Minibinder designs against a helical face of staphylococcal methylcrotonoyl-CoA carboxylase

The surface covered by this binder is mostly helical, with a short piece of strand and some loops alongside, and it mixes nonpolar side chains with polar ones. It belongs to methylcrotonoyl-CoA carboxylase from Staphylococcus, of which the sequence here may be a single domain. The binder, a 63-residue miniprotein, lays a β-sheet against it.

Target sequence: MIKPSRLKSGDTVAIVSLSSGIAGDHQYILRTLQGINNLKQIFGLQVKVMPNALKGSRYLKEHPEARAADLNEALVDPEIKGIINCIGGDDAHTIIPFINSQNIKKYPKIFSGYSDTTSLHLLFYKMGIVSYYGPALLTDFAENGTMDEYTIQHIKHCWFETHDSHNIYPAKYIRTNSGDWGSAKAK

Starting binder: MLFKVNVDGQDIYATELLLEMEDFVSYLAYFIDDNGRRRRAILLIYRDDDGEIRAQYLPLDPN

A model of the two together, with the target as the first chain:
Amino acid sequence: MIKPSRLKSGDTVAIVSLSSGIAGDHQYILRTLQGINNLKQIFGLQVKVMPNALKGSRYLKEHPEARAADLNEALVDPEIKGIINCIGGDDAHTIIPFINSQNIKKYPKIFSGYSDTTSLHLLFYKMGIVSYYGPALLTDFAENGTMDEYTIQHIKHCWFETHDSHNIYPAKYIRTNSGDWGSAKAK
Amino acid sequence: MLFKVNVDGQDIYATELLLEMEDFVSYLAYFIDDNGRRRRAILLIYRDDDGEIRAQYLPLDPN
Repeated sequence: MIKPSRLKSGDTVAIVSLSSGIAGDHQYILRTLQGINNLKQIFGLQVKVMPNALKGSRYLKEHPEARAADLNEALVDPEIKGIINCIGGDDAHTIIPFINSQNIKKYPKIFSGYSDTTSLHLLFYKMGIVSYYGPALLTDFAENGTMDEYTIQHIKHCWFETHDSHNIYPAKYIRTNSGDWGSAKAK
Repeated sequence: MLFKVNVDGQDIYATELLLEMEDFVSYLAYFIDDNGRRRRAILLIYRDDDGEIRAQYLPLDPN
């Protein structure tokens, strides 16, 4: 298994919507923007919104090829160092036939998402690339007020170059199946 | 300050473009709360289904 290169301040991450497109829906746009701002402010990242990421749930449900195209584009873009799914749903698996999966292997990058994003994590695993189940834009990065401190430290440990390894913080909780925005009680 | 807009009785002061998309534009912003403190916010300006320009904001700092 190959681990992608760690992120550092100033790196660009892409946001994609690989299943539900609600990140682009009117009632969720402010939460999406909060997550983008937290990526910039807390982690020092630049953020690229991929062309279809915010086209909304109706359009993206009908166009799995557009959801996949954003992932394919992000994989080959040398400026993009990580790829973060906005939110899960029930149809991430429908994009797999449209993914150029050899580029997962050729261009290892941090890839993160939860729930039905498992289909994509299994594809990364098949290609020999470590990926990160859990952090998603609308759930982990778009917490009201500020992000949970334990979530911040976990992401820093897993994704970023750490020069301060004396403070390795295991998560106080396991976040695997959460409908709660920013909940620390996910199991 | 780039501009000011009133949203539901609250003056919102846009400071920096955050994201511009075909259907909306968003800014980093602030407002002045009842205690005179500057509070950070995200300002969203969009066109609704009826073609009307709407604005919403989201406080970034807890009360």

Every structure and every verdict on binding here comes from a prediction, and none from an experiment. Each design makes one or more swaps in the binder and is compared with the baseline, the best design up to that point.

L19M is predicted to weaken binding greatly, and the starting design remains the baseline. The binder's Leu19, on the second strand, rests against the target's Leu33 and Val49. With methionine there, the model cannot place the binder reliably. Methionine is also nonpolar, but it is unbranched and more flexible, so this spot may depend on the particular shape of leucine.

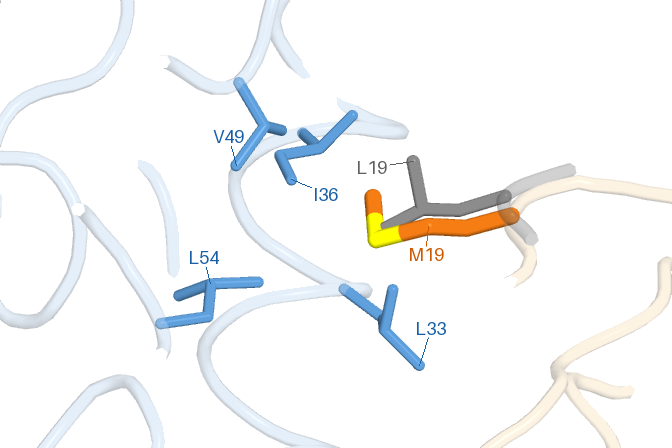
L19M beside the target's Leu33, Ile36, Val49 and Leu54, with the old side chain in gray, the new one in orange and target residues in blue. In every panel, a dashed line is a polar contact in that particular model; the description keeps to bonds found in a majority of the models.

With Y46L/P62Y, computed binding stays about level, and neither swap is kept. The binder's Tyr46, on the fourth strand, both lies against the target's His26 and forms a hydrogen bond with it. Leucine keeps the packing but cannot make the bond. Position 62 is in a loop and has no consistent target contact as proline or tyrosine. The hydrogen bond therefore looks dispensable, unless the second swap masks its loss.

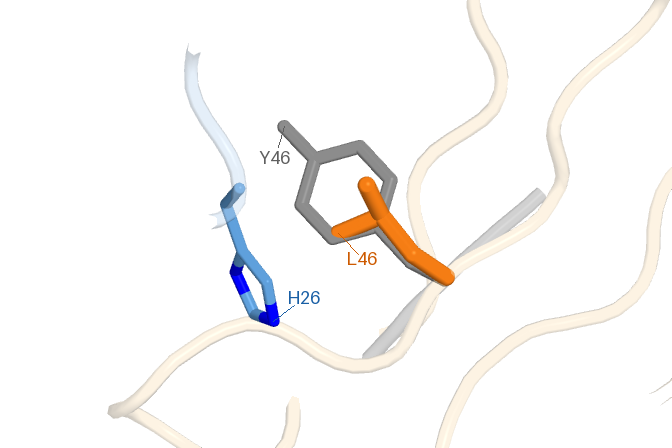
Y46L next to the target's His26.

P59N is predicted to strengthen binding and gives a new baseline. The contacts do not explain this, since neither residue at this fifth-strand position touches the target consistently. Proline lacks a backbone NH and often disrupts a sheet, so asparagine may let the strand settle better and present the binder's neighbouring Leu58 more favorably.

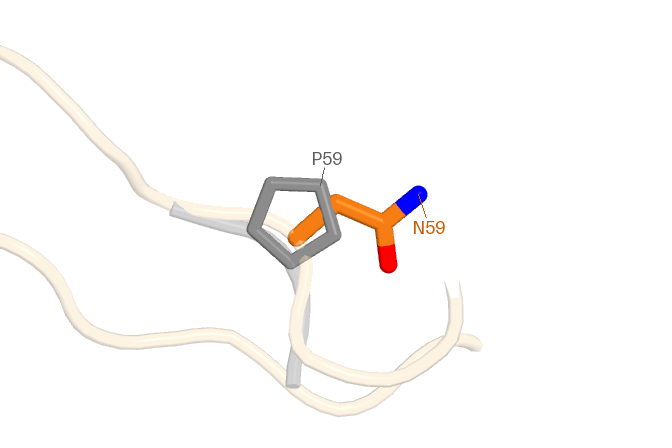
P59N, with no target residue close enough to be drawn.

The modelled interaction gets weaker with L58E, which is dropped. The binder's Leu58 spans the target's Leu30 and Gln34, whereas glutamate reaches only Leu30. The binder's Leu44 also loses touch with the target's Ile29. A carboxylate is costly to shield from water and is probably a poor cover for this largely nonpolar spot.

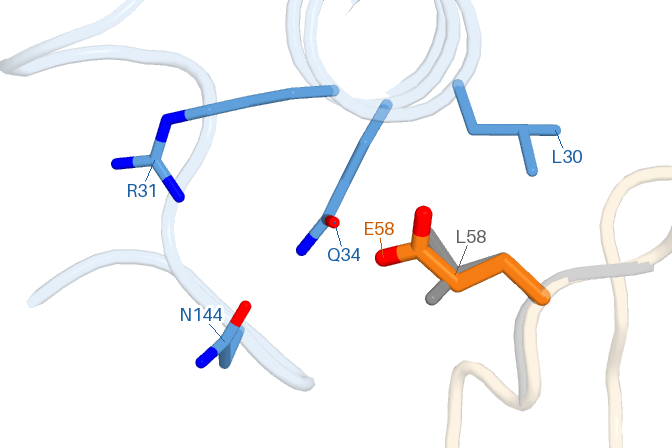
L58E among the target's Leu30, Arg31, Gln34 and Asn144.

L18V sends computed binding sharply down and is set aside. The binder's Leu18, on the second strand, sits against the target's Leu33 and Asn37, and the valine version yields no dependable model of the complex. Valine suits strands well, but it is a carbon shorter and branches right beside the backbone. It may simply fail to reach the helix.

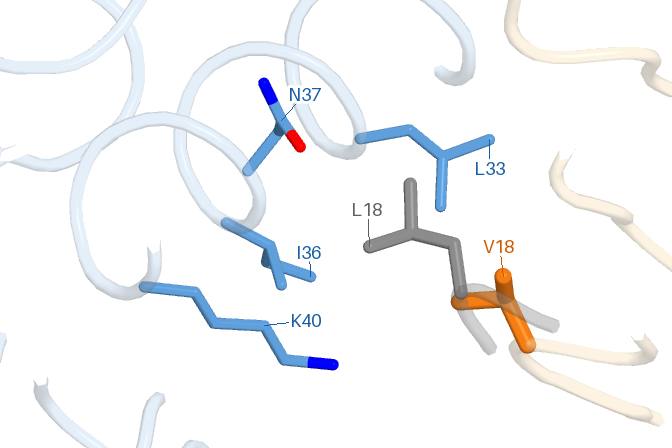
L18V facing the target's Leu33, Ile36, Asn37 and Lys40.

L28R/L58Y is predicted to weaken binding, so the baseline stands. The binder also docks differently. Its Leu28, on the third strand, only grazes the target's Asn37 and Gln41, while the arginine grazes the target's Leu30 instead. Tyr58 leaves the leucine's place on the target's Leu30 and Gln34, lies against Gly24, Asp25, His26 and Ile29, and forms a hydrogen bond to the backbone of Leu54. These new contacts belong to a less favorable arrangement, and either swap could have caused the move.

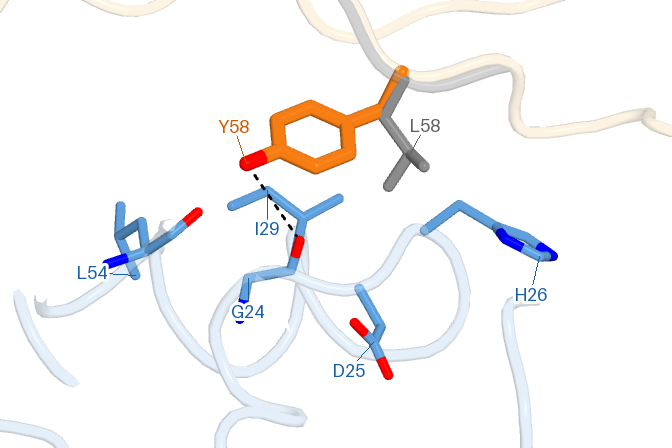
L58Y with the target's Gly24, Asp25, His26, Ile29 and Leu54, the old binder laid onto the new pose.

For L19Y the modelled interaction is much weaker, and the swap is discarded. The fit of the binder's Leu19 against the target's Leu33 and Val49 gives way to a complex with no reliable placement. Both a flexible chain and a large ring have now fared badly here, which suggests a snug site that selects for shape as well as nonpolar character.

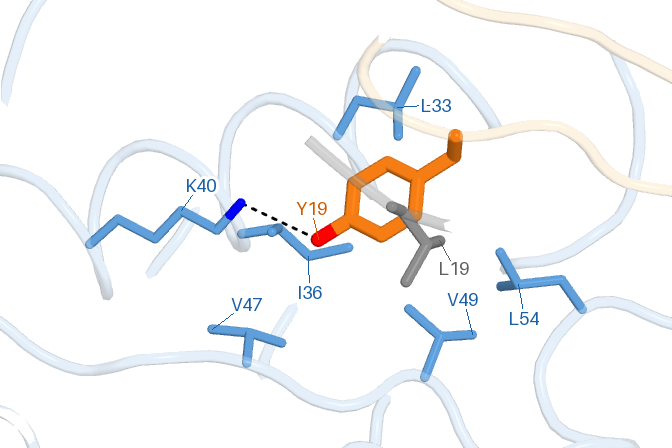
L19Y surrounded by the target's Leu33, Ile36, Lys40, Val47, Val49 and Leu54.

Computed binding goes up with F24L, which joins P59N in the baseline. The binder's Phe24, on the third strand, touches the target's Ile29 and Leu54, while leucine touches only Ile29. Less contact at one position can thus accompany a better prediction overall. The smaller side chain may let the sheet seat more closely. In the new baseline, the binder's Met21 lies on the target's Leu54, and its Leu18 both packs against the target's Lys40 and makes a backbone hydrogen bond to it.

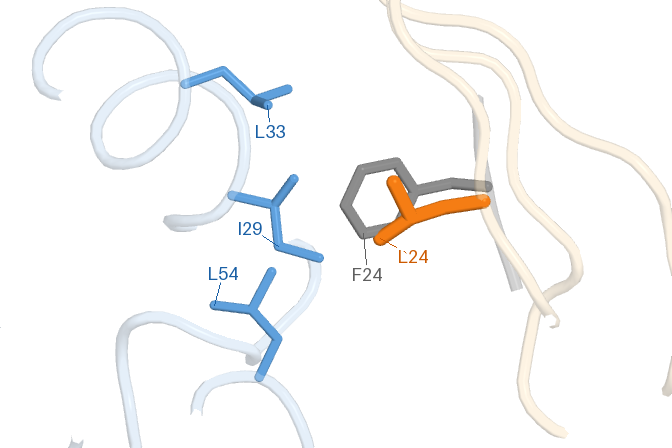
F24L near the target's Ile29, Leu33 and Leu54.

L18F/Q56R leaves predicted binding essentially unchanged and is not carried forward. The binder's Phe18 keeps the leucine's packing on the target's Leu33, Asn37 and Lys40 and adds Ile36, but the backbone hydrogen bond to Lys40 disappears. On the fifth strand, Arg56 retains the glutamine's contact with the target's Leu30 and adds a hydrogen bond to the backbone of the target's His26. Elsewhere, the binder's Met21 comes off the target's Leu54, and its Ile42 and Leu60 come off the target's Gln34. The gains and losses may roughly cancel.

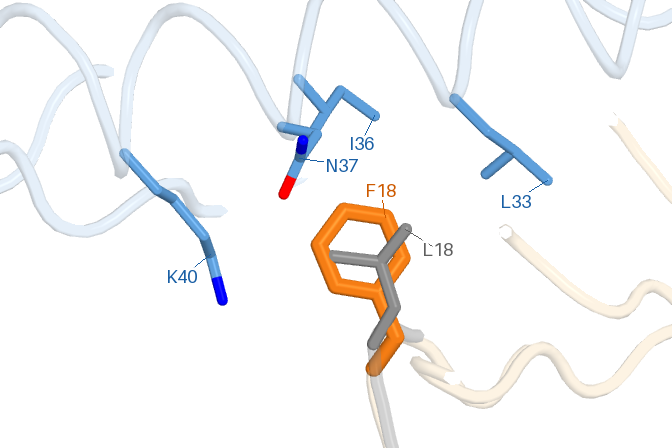
L18F, from the L18F/Q56R design, against the target's Leu33, Ile36, Asn37 and Lys40.

L18F alone also makes little difference to computed binding, and the baseline keeps its leucine. The ring again reaches the target's Ile36 while the backbone bond to the target's Lys40 is lost, and the binder's Ile42 again leaves the target's Gln34. Taken with the valine result, this suggests that position 18 needs a certain reach but gains nothing from further bulk.

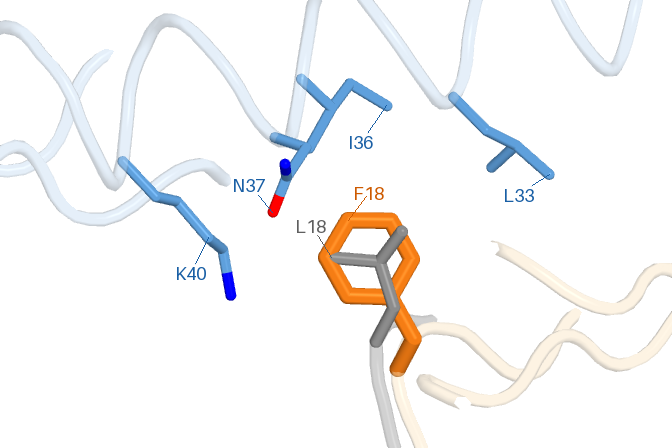
L18F as a single swap, with the target's Leu33, Ile36, Asn37 and Lys40.

D23N/L24F makes the modelled interaction weaker, and the pair is dropped. The binder's position 23, in a loop, has no lasting target contact as aspartate or asparagine. The restored Phe24 adds the target's Leu54 to its contact with Ile29, and the binder's Met21 loses its own hold on Leu54. Given the earlier single swap at position 24, the ring is the likelier cause.

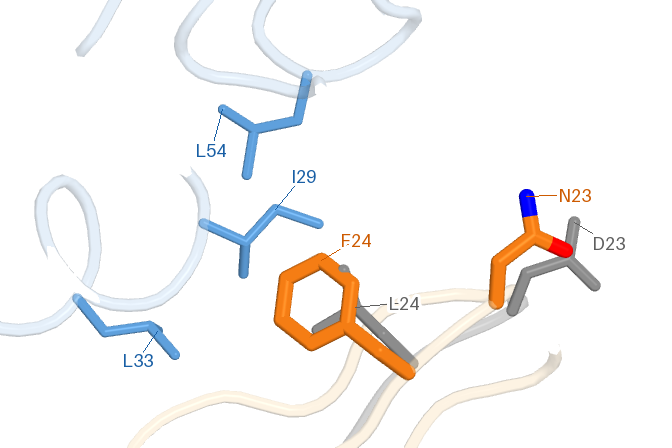
D23N/L24F with the target's Ile29, Leu33 and Leu54.

Under K4R/L24F, computed binding goes down, leaving the baseline as it is. Neither lysine nor arginine at position 4, on the binder's first strand, engages the target consistently. Phe24 once more touches the target's Ile29 and Leu54. The same decline with a different companion swap supports a preference for leucine at position 24. This time the binder's Met21 keeps its contact, so displacing it cannot be the whole explanation.

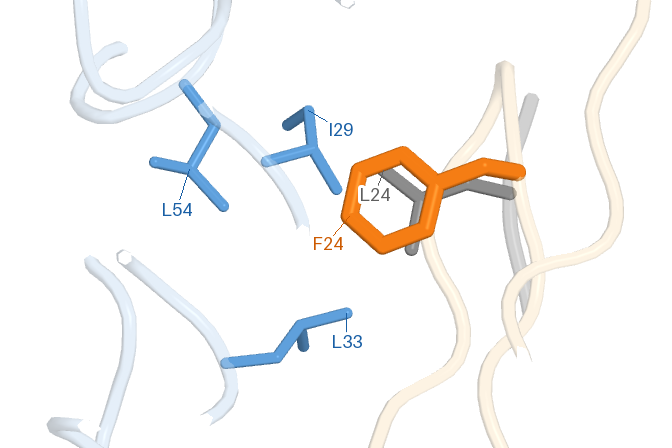
L24F, from the K4R/L24F design, beside the target's Ile29, Leu33 and Leu54.

Y57Q is predicted to weaken binding severely and is not kept. Tyrosine and glutamine at this fifth-strand position both merely brush the target's Leu30, so direct contacts do not account for the drop. Side chains alternate faces along a strand, and the binder's Tyr57 lies between two residues that face the target. Its ring may support the fold from the other side.

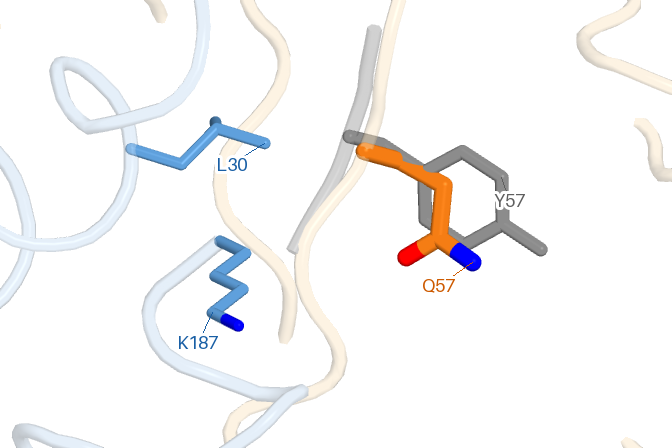
Y57Q with the target's Leu30 and Lys187.

M1P has no appreciable effect on the modelled interaction, and methionine stays. The binder's first residue is in a loop and makes no regular contact with the target in either form. A chain end probably accommodates proline more easily than a strand does.

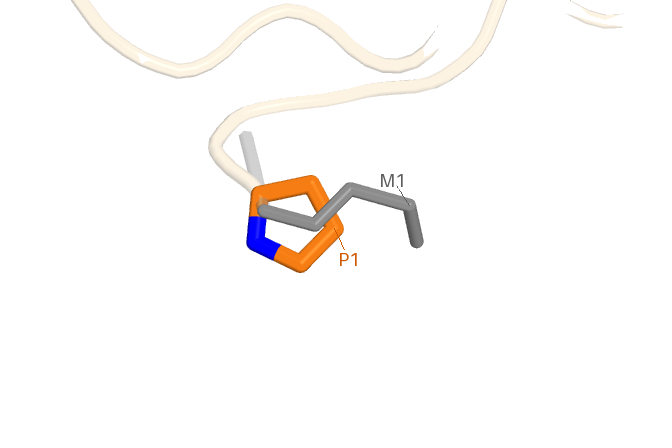
M1P, with no target residue near enough to be drawn.

D23N/Q56R is predicted to strengthen binding, and both swaps enter the baseline. The binder's Asn23, like the aspartate before it, has no steady partner on the target. Its Arg56 keeps the glutamine's packing on the target's Leu30, and also lies against the target's His26 and forms a hydrogen bond to that residue's backbone. The binder's Tyr46 meanwhile stops packing on His26. Arginine suits such a spot, with a long hydrocarbon stem to cover the leucine and a tip that donates hydrogen bonds. Still, neither swap is tested alone, and Q56R brings no net gain alongside L18F, so the credit belongs to the pair.

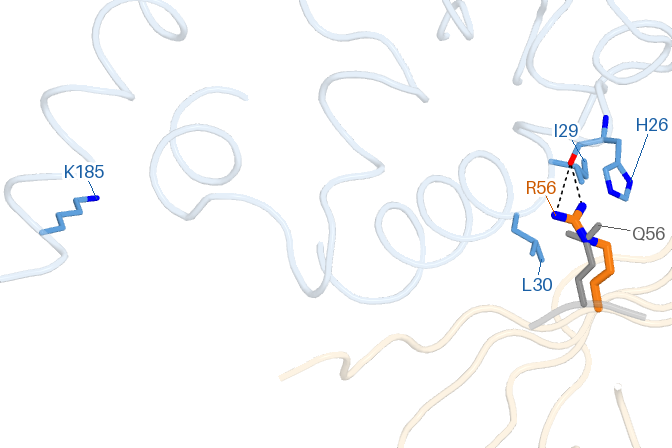
Q56R, from the D23N/Q56R design, among the target's His26, Ile29, Leu30 and Lys185.

With L24V, computed binding falls steeply, and leucine is retained. Valine still touches the target's Ile29, and the binder's Met21 gains a contact with the target's Pro51, but the backbone hydrogen bond from the binder's Leu18 to the target's Lys40 is lost. These changes at a distance suggest that the sheet shifts. Position 24 appears to have a narrow size window, with phenylalanine too bulky and valine too short.

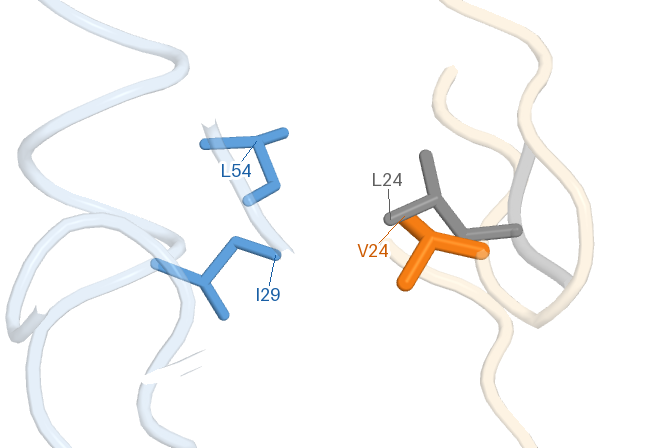
L24V next to the target's Ile29 and Leu54.

The modelled interaction gets far weaker with L28E, and the baseline holds. Although the binder's Leu28 hardly meets the target's Asn37 and Gln41, glutamate in its place leaves the complex without a trustworthy pose. So slight a contact does not explain the loss. A charge may be unwelcome here, in the sheet or at the rim of the interface, which would also fit the decline in the design containing L28R.

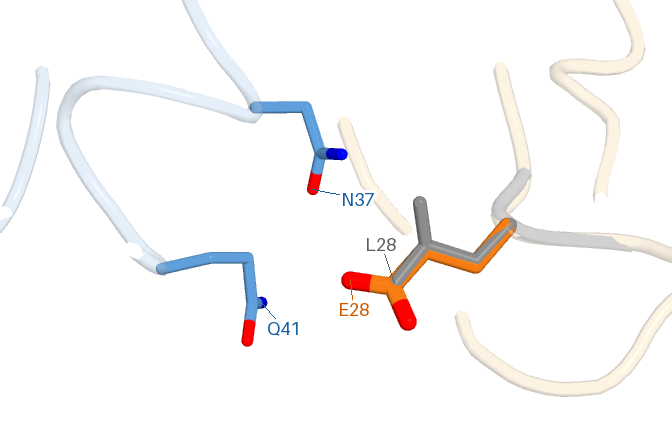
L28E near the target's Asn37 and Gln41, the variant laid onto the earlier design's pose.

The best design overall carries D23N/F24L/Q56R/P59N. It is predicted to bind much more strongly than the starting design, and its interface is modelled with confidence.

Final binder: MLFKVNVDGQDIYATELLLEMENLVSYLAYFIDDNGRRRRAILLIYRDDDGEIRARYLNLDPN

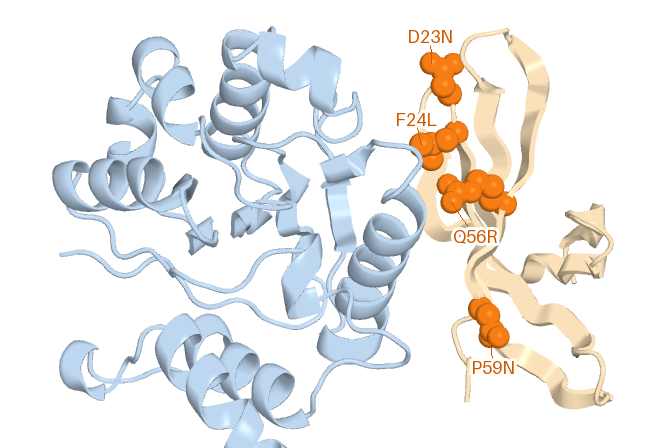
The whole final complex, with the target in pale blue, the binder in pale orange and the side chains that differ from the start as orange spheres.

The predictions favor a sheet that covers the target's Ile29, Leu30 and Leu33 with medium-sized, mostly aliphatic side chains. The target's Leu33 is central, meeting the binder's Leu18, Leu19, Ser26, Ile42 and Leu44. Among the residues tried, leucine is preferred at binder position 19, against the target's Leu33 and Val49, at 24, against Ile29, and at 58, against Leu30 and Gln34. Position 18 accepts leucine or phenylalanine. The binder's Met21 extends the cover to the target's Val49 and Leu54, and its Leu60 to Gln34, although these positions are untested, as are 26, 42 and 44.

At the edges, the favored design makes hydrogen bonds from the backbone of its Leu18 to the target's Lys40, and from its Arg56, adopted together with Asn23, to the backbone of the target's His26. Positions with little direct contact matter too: the predictions favor keeping the binder's Leu28 and Tyr57, and prefer asparagine to proline at 59. They disfavor valine at 18 or 24, methionine or tyrosine at 19, phenylalanine at 24, and glutamate at 28 or 58. On this surface, a close fit appears to count for more than added bulk.